A nanobody against a helix-turn-helix transcriptional regulator

The starting design was a nanobody of 126 residues that sat with its CDR2 and CDR3 loops against a largely helical surface of a helix-turn-helix transcriptional regulator from Pseudomonadota. We number both chains sequentially, with no antibody numbering scheme.

The target sequence: MMTKSKQYIAGQIGRCIAKRRLAANLTQDQVAESLGIGYEAVSRMERGVTIPTIIRLAELADIFGCGIQELIIESSTRADDQSEQIRSMLAQLSKDDRKIILDTVETLYLRLKSP

The starting nanobody: QVQLQESGGGLVQAGGSLRLSCAASERTLKGYAMGWFRQGPGKEREFAAAIMGGSRSTYYADSVKGRFTISRDNDKNTVYLQMNSLKPDDTAVYYCAAGRGLGVYTLTRPEKYDYWGQGTQVTVSS

Here is the predicted structure of the unmutated complex.
């Protein structure tokens, strides 16, 4: 039986796992197959019934193609989510292309901010 | 849409070395597991090596452990297979593949990979 603090952490991680799994277009069965475990074990992690080990989280991050921190830190649906979306897009670009995006965003921001 | 192109194959004497490259065009390989498979004369395509996108953990078929090394350079969007101490049994067409959703129990299965290169011939003479 997990303590209340462990239940809170397990719930947060479980929601992150579910979010990343769905973003990767994977079913729980497909994740279970890739991990070599039963479908119920994946379901329990996503529902926050069990707390995954660090090694399990690293394996899940590889399966989802994301960073392990994305399975631990829950983002909101507000400006934080929009910031994370932009960060993800920049991470896929070359250094030169990132600079172009940043310069463009800054220019737009300054114009919209100024009456 | 990932397009993969292998290079670096050729003819080499037994005991020699080759380095294969696999370059992706138009899309980053970041987040993809990358694998090398090979198909020898009269044989089925078999797993040789894989490297995960996030952790960069590497996996090898028993037949190549200690002789082959897989690596990736995400800035160059390229995966490499360094093949040392080559044997005539290593003669095969080597294929690069990329896939999502792969883990330890699925990364060795060719049908689980989404994108494939055309292959490059490696021939190891006695």
């Amino acid at each position: 039986m997990m303590t209340k603090s462990k239940q809170y952490i397990a719930g947060q991680i479980g929601r992150c796992i579910a979010k990343r799994r769905l973003a990767a277009n994977l079913t729980q069965d497909q994740v279970a197959e890739s991990l070599g475990i039963g479908y119920e074990a994946v379901s329990r992690m996503e529902r926050g019934v069990t707390i995954p080990t660090i090694i399990r989280l690293a394996e899940l991050a590889d399966i989802f193609g994301c960073g392990i921190q994305e399975l631990i830190i829950e983002s909101s649906t507000r400006a934080d989510d929009q910031s994370e979306q932009i960060r993800s897009m920049l991470a896929q670009l070359s250094k030169d292309d990132r600079k172009i995006i940043l310069d463009t965003v800054e220019t737009l921001y300054l114009r919209l901010k100024s009456p | 849409q990932v397009q993969l192109q292998e290079s670096g194959g050729g003819l080499v004497q037994a005991g020699g070395s080759l380095r294969l490259s696999c370059a992706a065009s138009e899309r980053t390989l970041k987040g993809y597991a990358m694998g090398w498979f090979r198909q020898g004369p009269g044989k089925e395509r078999e797993f040789a090596a894989a490297i995960m996108g996030g952790s960069r953990s590497t996996y090898y078929a028993d037949s190549v452990k200690g002789r082959f090394t897989i690596s990736r350079d995400n800035d160059k969007n390229t995966v490499y297979l360094q093949m040392n101490s080559l044997k005539p049994d290593d003669t095969a067409v080597y294929y690069c593949a990329a896939g999502r959703g792969l883990g330890v129990y699925t990364l060795t299965r060719p049908e689980k990979y989404d994108y494939w290169g055309q292959g490059t011939q490696v021939t190891v003479s006695s």

Every structure here was computed, and every statement about binding rests on prediction rather than measurement.

In CDR2, M52, G54 and S55 gathered around the target's D62. In CDR3, G101, V104, Y105 and T106 hydrogen-bonded to the target's S34, mostly through their backbones, while R109 and K112 formed salt bridges with target E33. From CDR1, T28 rested on target Q92. Mutations were all made in the nanobody, and each variant was compared with the best design so far, which we will call the baseline.

We begin with V104P, in CDR3, where the valine made a backbone-to-backbone hydrogen bond with target S34. Predicted binding was stronger than for the starting design, and this variant became the baseline. The proline gave up that bond and packed against target E59. Its ring restricts the backbone, so it may have held the loop in a shape that suited the site.

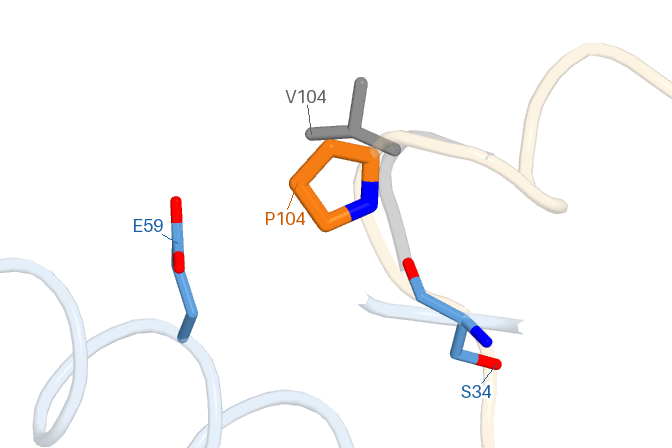
V104P beside target S34 and E59, with the old side chain in gray, the new one in orange and the target's residues in blue. Each close-up shows one of several predicted models, with close polar atoms joined by dashes; some don't hold up in repeat predictions, and the text doesn't count them.

T106S changed a threonine that packed against target E33 and S34 and hydrogen-bonded to S34. This mutation would probably compromise binding, and it was set aside. Serine kept its contacts with S34 but no longer packed on E33, and nearby G101 lost its bond to target I63. Threonine's extra methyl group probably helped seat this stretch of the loop.

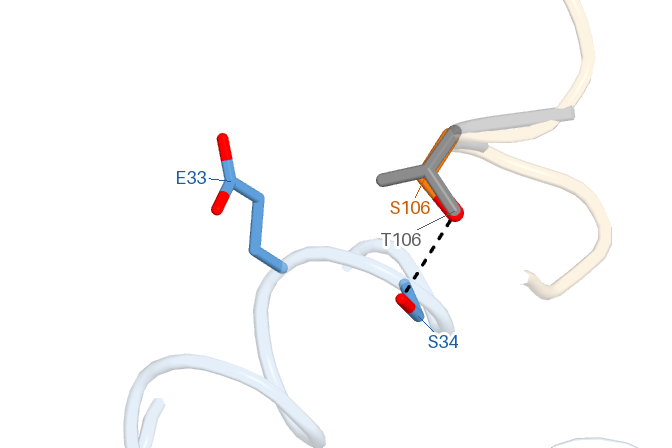
T106S with target E33 and S34.

Y105D replaced a tyrosine that lay against target L35 and G36, its backbone bonded to that of target S34. Placed in the baseline, it shifted predicted binding unfavorably. Aspartate retained the backbone bond and the G36 contact but lost the packing on L35. It also brought a negative charge close to target E33, and repulsion between the two is a plausible cost.

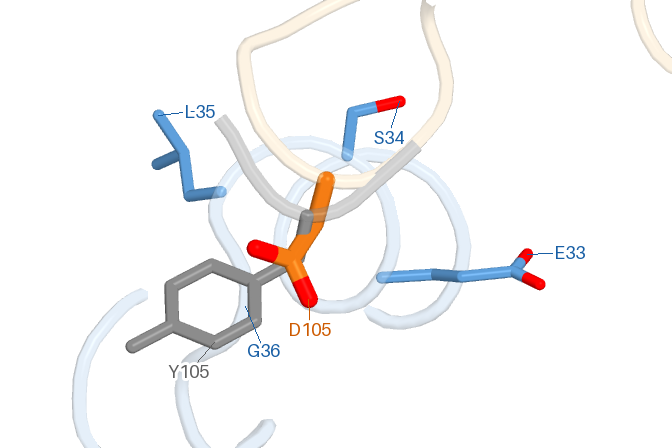
Y105D with target E33, S34, L35 and G36.

G101A added a methyl group to a glycine whose backbone hydrogen-bonded to target S34 and I63. The prediction was a wash, and the baseline stayed as it was. Alanine kept the bond to S34, lost the one to I63 and gained packing against target L26, so gain and loss may have roughly cancelled.

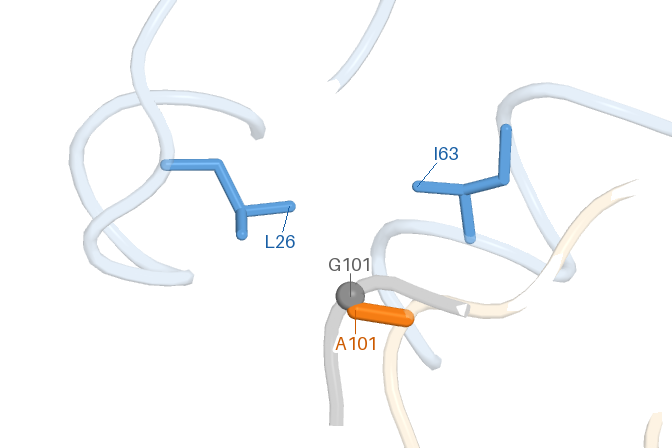
G101A with target L26 and I63.

Next came G103D, at a CDR3 glycine that only grazed target S34 and I63. Swapping in aspartate was predicted to leave a far weaker binder. No reliable bound arrangement emerged, so there were no new contacts to read. Glycine needs little room and can adopt backbone angles that other residues resist, and either property might have mattered here.

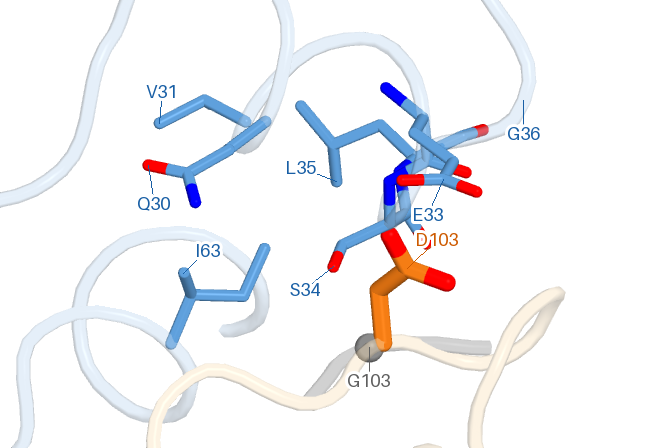
G103D laid onto the earlier design's pose, with target Q30, V31, E33, S34, L35, G36 and I63.

S55G/G101Y/Y105R altered both loops. S55 had hydrogen-bonded to target D62, G101 to target S34 and I63, and Y105 had bonded to S34 while lying on target L35 and G36. This nanobody was expected to bind far worse than the baseline, and it could not be placed on the target with confidence. Losing the serine hydroxyl, crowding position 101 or changing the charge at 105 could each have contributed.

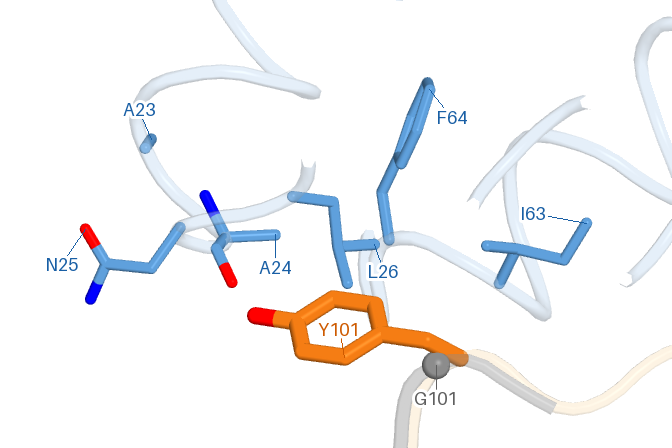
G101Y laid onto the earlier design's pose, with target A23, A24, N25, L26, I63 and F64.

G103Y put an aromatic ring on the glycine that brushed target S34 and I63. Computed binding strength fell far below the baseline, again without a dependable pose. Tyrosine is uncharged, so the aspartate result was probably about more than charge. A shortage of space or a strained backbone would account for both.

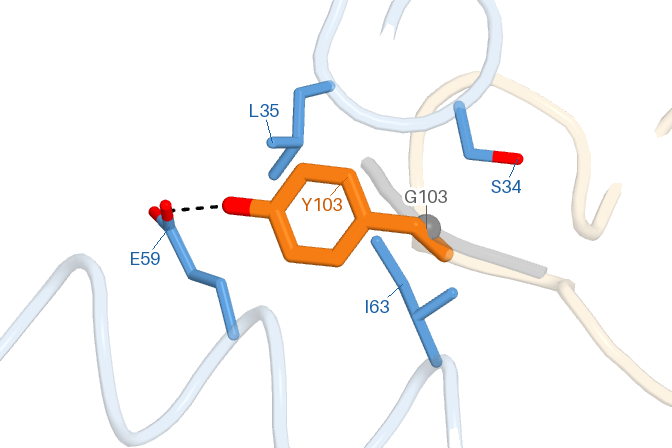
G103Y with target S34, L35, E59 and I63.

Y105N returned to the tyrosine that covered target L35 and G36 and bonded to the backbone of target S34. This mutation would probably improve binding, and it joined V104P in the baseline. Asparagine kept the S34 bond and the G36 contact, and added a hydrogen bond to the backbone of target E33.

The comparison with aspartate is instructive, because the two are nearly the same size and both gave up the packing on L35. Asparagine is neutral, however, and its amide can donate a hydrogen bond to a backbone carbonyl, which a charged aspartate cannot do. That difference likely explains their opposite outcomes.

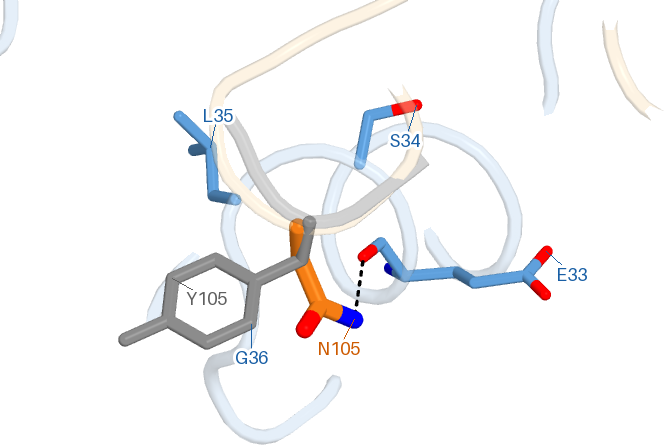
Y105N with target E33, S34, L35 and G36.

G31N took us to CDR1, where the glycine made only glancing contact with target D62 and G65. It left predicted binding about where it was and was not kept. The asparagine merely skimmed G65, suggesting that this position lay too far out on the rim to matter much.

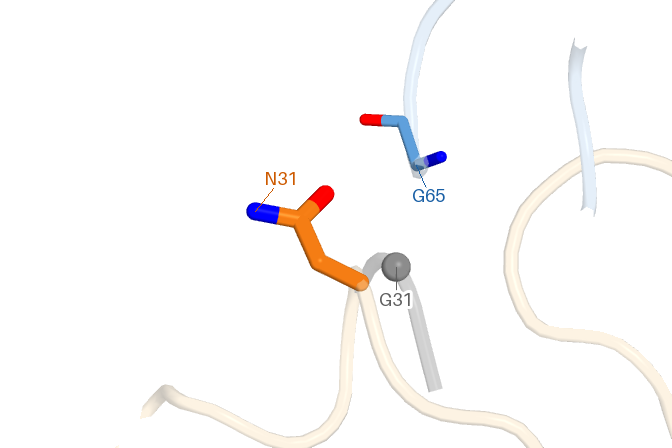
G31N with target G65.

G101P revisited the glycine whose backbone bonded to target S34 and I63. It was likely a major setback. Proline packed against target L26 and I63, but neither backbone bond survived, and T106 lost its hydrogen bond to S34 as well. Alanine had been tolerated here while keeping the backbone bond to S34. Proline has no backbone NH to donate and bends less freely, which probably disrupted the loop's hold on that serine.

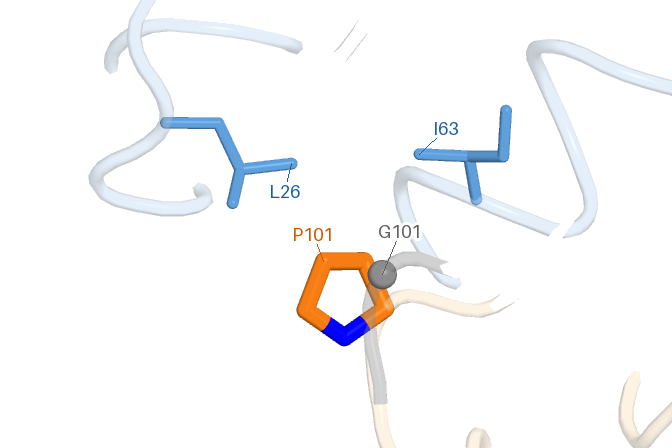
G101P with target L26 and I63.

G103I offered a branched, hydrophobic side chain in place of the glycine lying lightly against target S34 and I63. The modelled result was a much weaker binder, with no trustworthy pose. Acidic, aromatic and aliphatic replacements had now fared alike, which suggests that the position needed glycine's small size or conformational freedom.

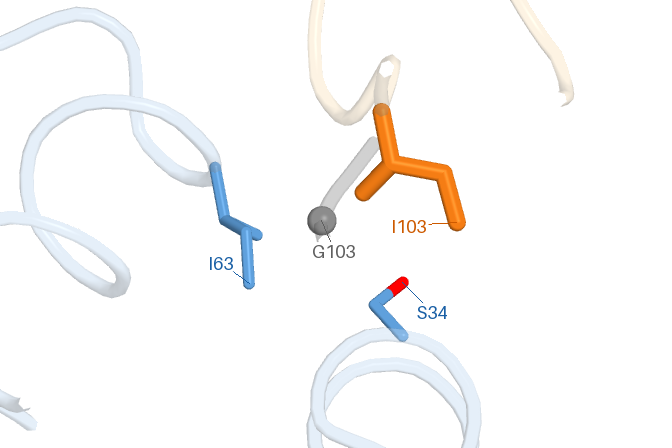
G103I with target S34 and I63.

In S57T/G101K/R109F, the CDR2 serine had no lasting contact with the target, G101 bonded to target S34 and I63, and R109 paired with target E33. The variant was predicted to bind far less well than the baseline, and it sat in a different pose. There, K101 hydrogen-bonded to S34, packed on target L35 and E59 and formed a salt bridge with E59, while T57 and F109 made no persistent contact. The new salt bridge apparently could not offset the altered fit and the lost pairing with E33, though no single mutation can be blamed.

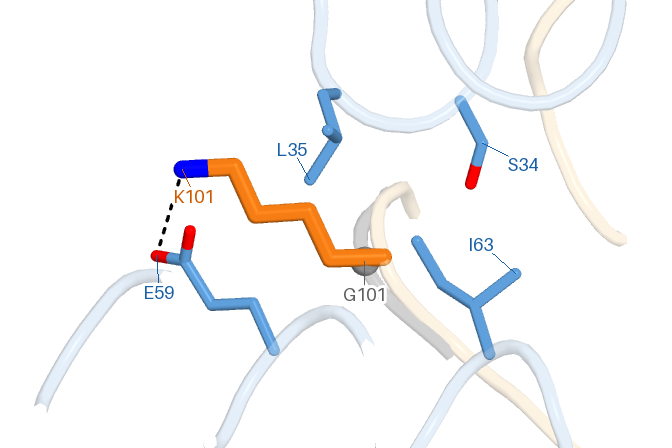
G101K, with the old binder laid onto the new pose, beside target S34, L35, E59 and I63.

R56H/L102F/N105L changed a CDR2 arginine with no regular target contact, a leucine that just reached target S34 and I63, and the asparagine bonded to the backbone of target E33 and S34. Predicted binding was far below the baseline, and the pose was too uncertain to interpret. Leucine could not supply the amide hydrogen bond at 105, but the other mutations may also have played a part.

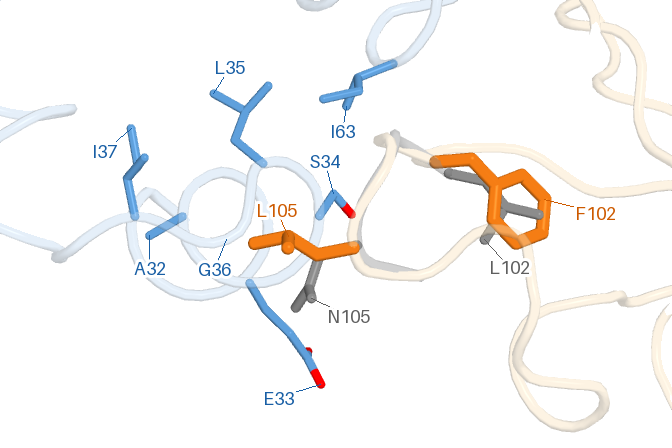
N105L and L102F laid onto the earlier design's pose, with target A32, E33, S34, L35, G36, I37 and I63.

G101P/P104A/T106I stayed within CDR3, where G101 bonded to target S34 and I63, P104 rested on target E59, and T106 contacted target E33 and S34. Together these mutations would probably compromise binding severely, and no convincing pose was found. G101P alone had already been very costly, so we learn little about the other two.

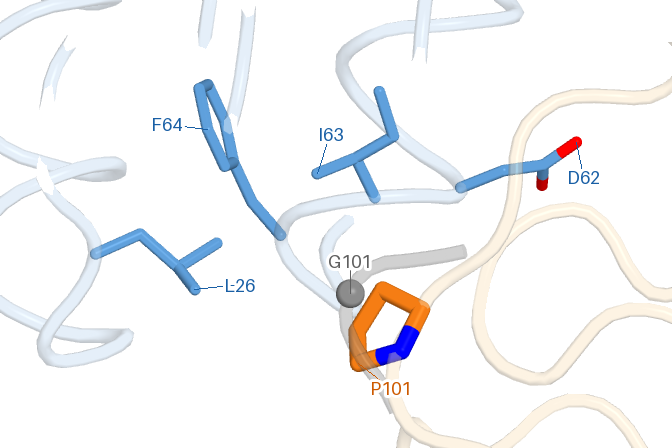
G101P with target L26, D62, I63 and F64.

G103R/N105V/T106S replaced the glycine grazing target S34 and I63, the asparagine bonded to target E33 and S34, and the threonine packed against that same pair. The combination shifted predicted binding sharply downward and left the pose unresolved. This agreed with the single mutations at 103 and 106, and valine also removed the amide at 105, but the separate costs remain unknown.

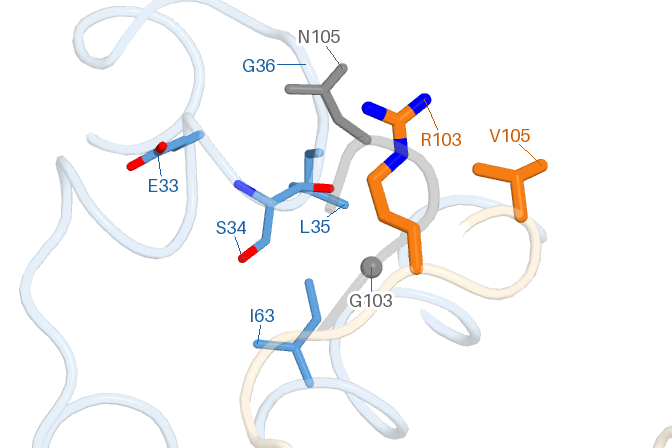
G103R and N105V with target E33, S34, L35, G36 and I63.

In G54V/G101A/L107I, the CDR2 glycine had a backbone hydrogen bond to target D62, G101 bonded to target S34 and I63, and L107 had no steady contact with the target. This was likely an improvement, and all three mutations entered the baseline. V54 kept the backbone bond and packed against target A61, D62, G65 and C66. A101 packed on target L26 and bonded to S34, while I107 remained out of regular contact. Elsewhere, P104 gained packing on target L35 and T106 lost its hydrogen bond to S34.

It is tempting to infer that valine filled a patch that glycine had left bare, especially as G101A alone had made little difference in an earlier baseline. G54V was never tested alone, though, so the gain belongs to the combination.

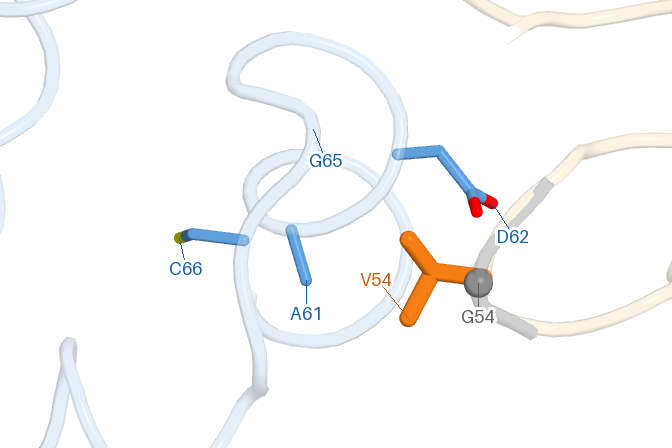
G54V with target A61, D62, G65 and C66.

L102F enlarged a CDR3 leucine that made marginal contact with target S34, D62 and I63. It was predicted to give a far weaker binder and was not kept. Phenylalanine touched the same residues just as lightly, so the contacts do not explain the drop.

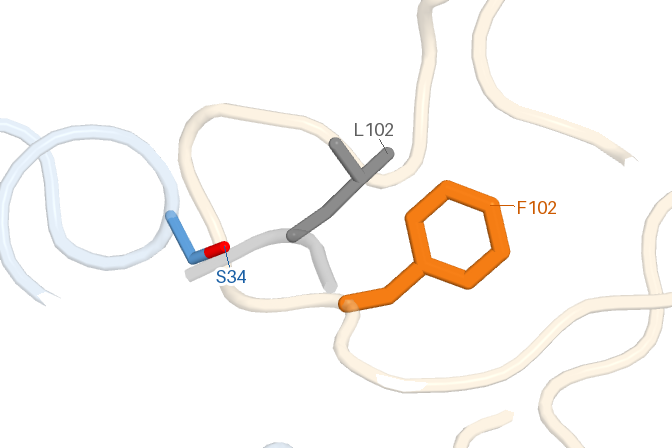
L102F with target S34.

The best design overall therefore carried G54V/G101A/V104P/Y105N/L107I. Its predicted binding was far better than that of the starting design, and its interface was modelled with confidence.

The final sequence: QVQLQESGGGLVQAGGSLRLSCAASERTLKGYAMGWFRQGPGKEREFAAAIMGVSRSTYYADSVKGRFTISRDNDKNTVYLQMNSLKPDDTAVYYCAAGRALGPNTITRPEKYDYWGQGTQVTVSS

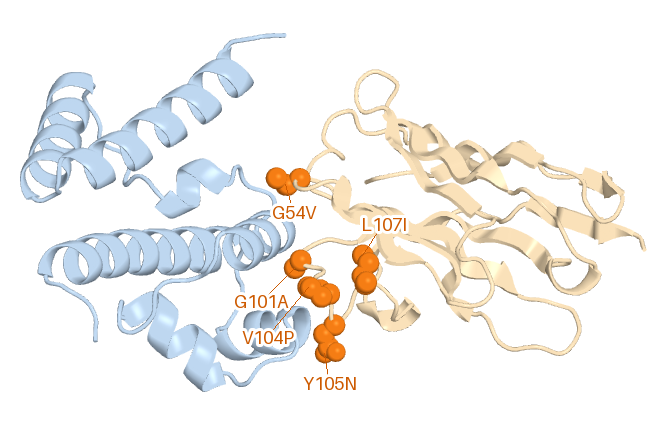
The whole final complex, with the target in pale blue, the binder in pale orange and the side chains that differ from the start as orange spheres.

So what does this target want from a binder? The predictions favor a CDR3 that follows the target's E33 to G36 stretch closely and hydrogen-bonds to S34 through its backbone. That meant glycine or alanine at 101, glycine at 103, proline at 104 against target L35 and E59, a neutral amide at 105 to reach the backbone of target E33, and threonine at 106 to pack on E33 and S34. The positive side chains R109 and K112 paired with E33, and in the final design R100 bonded to the backbone of target A24, although none of these three was tested alone.

In CDR2, the favored design surrounded target D62 with packing from M52 and hydrogen bonds from S55 and the backbone at 54. A compact hydrophobic side chain at 54 covered target A61, G65 and C66, with the caveat that it arrived alongside other mutations.

The predictions argue against replacing G103, and against proline at 101, phenylalanine at 102, aspartate at 105 and serine at 106. Large side chains at 101 also look risky, though they appeared only in combinations. Above all, they favor preserving the shape of CDR3, where even residues that hardly touched the target were very costly to change.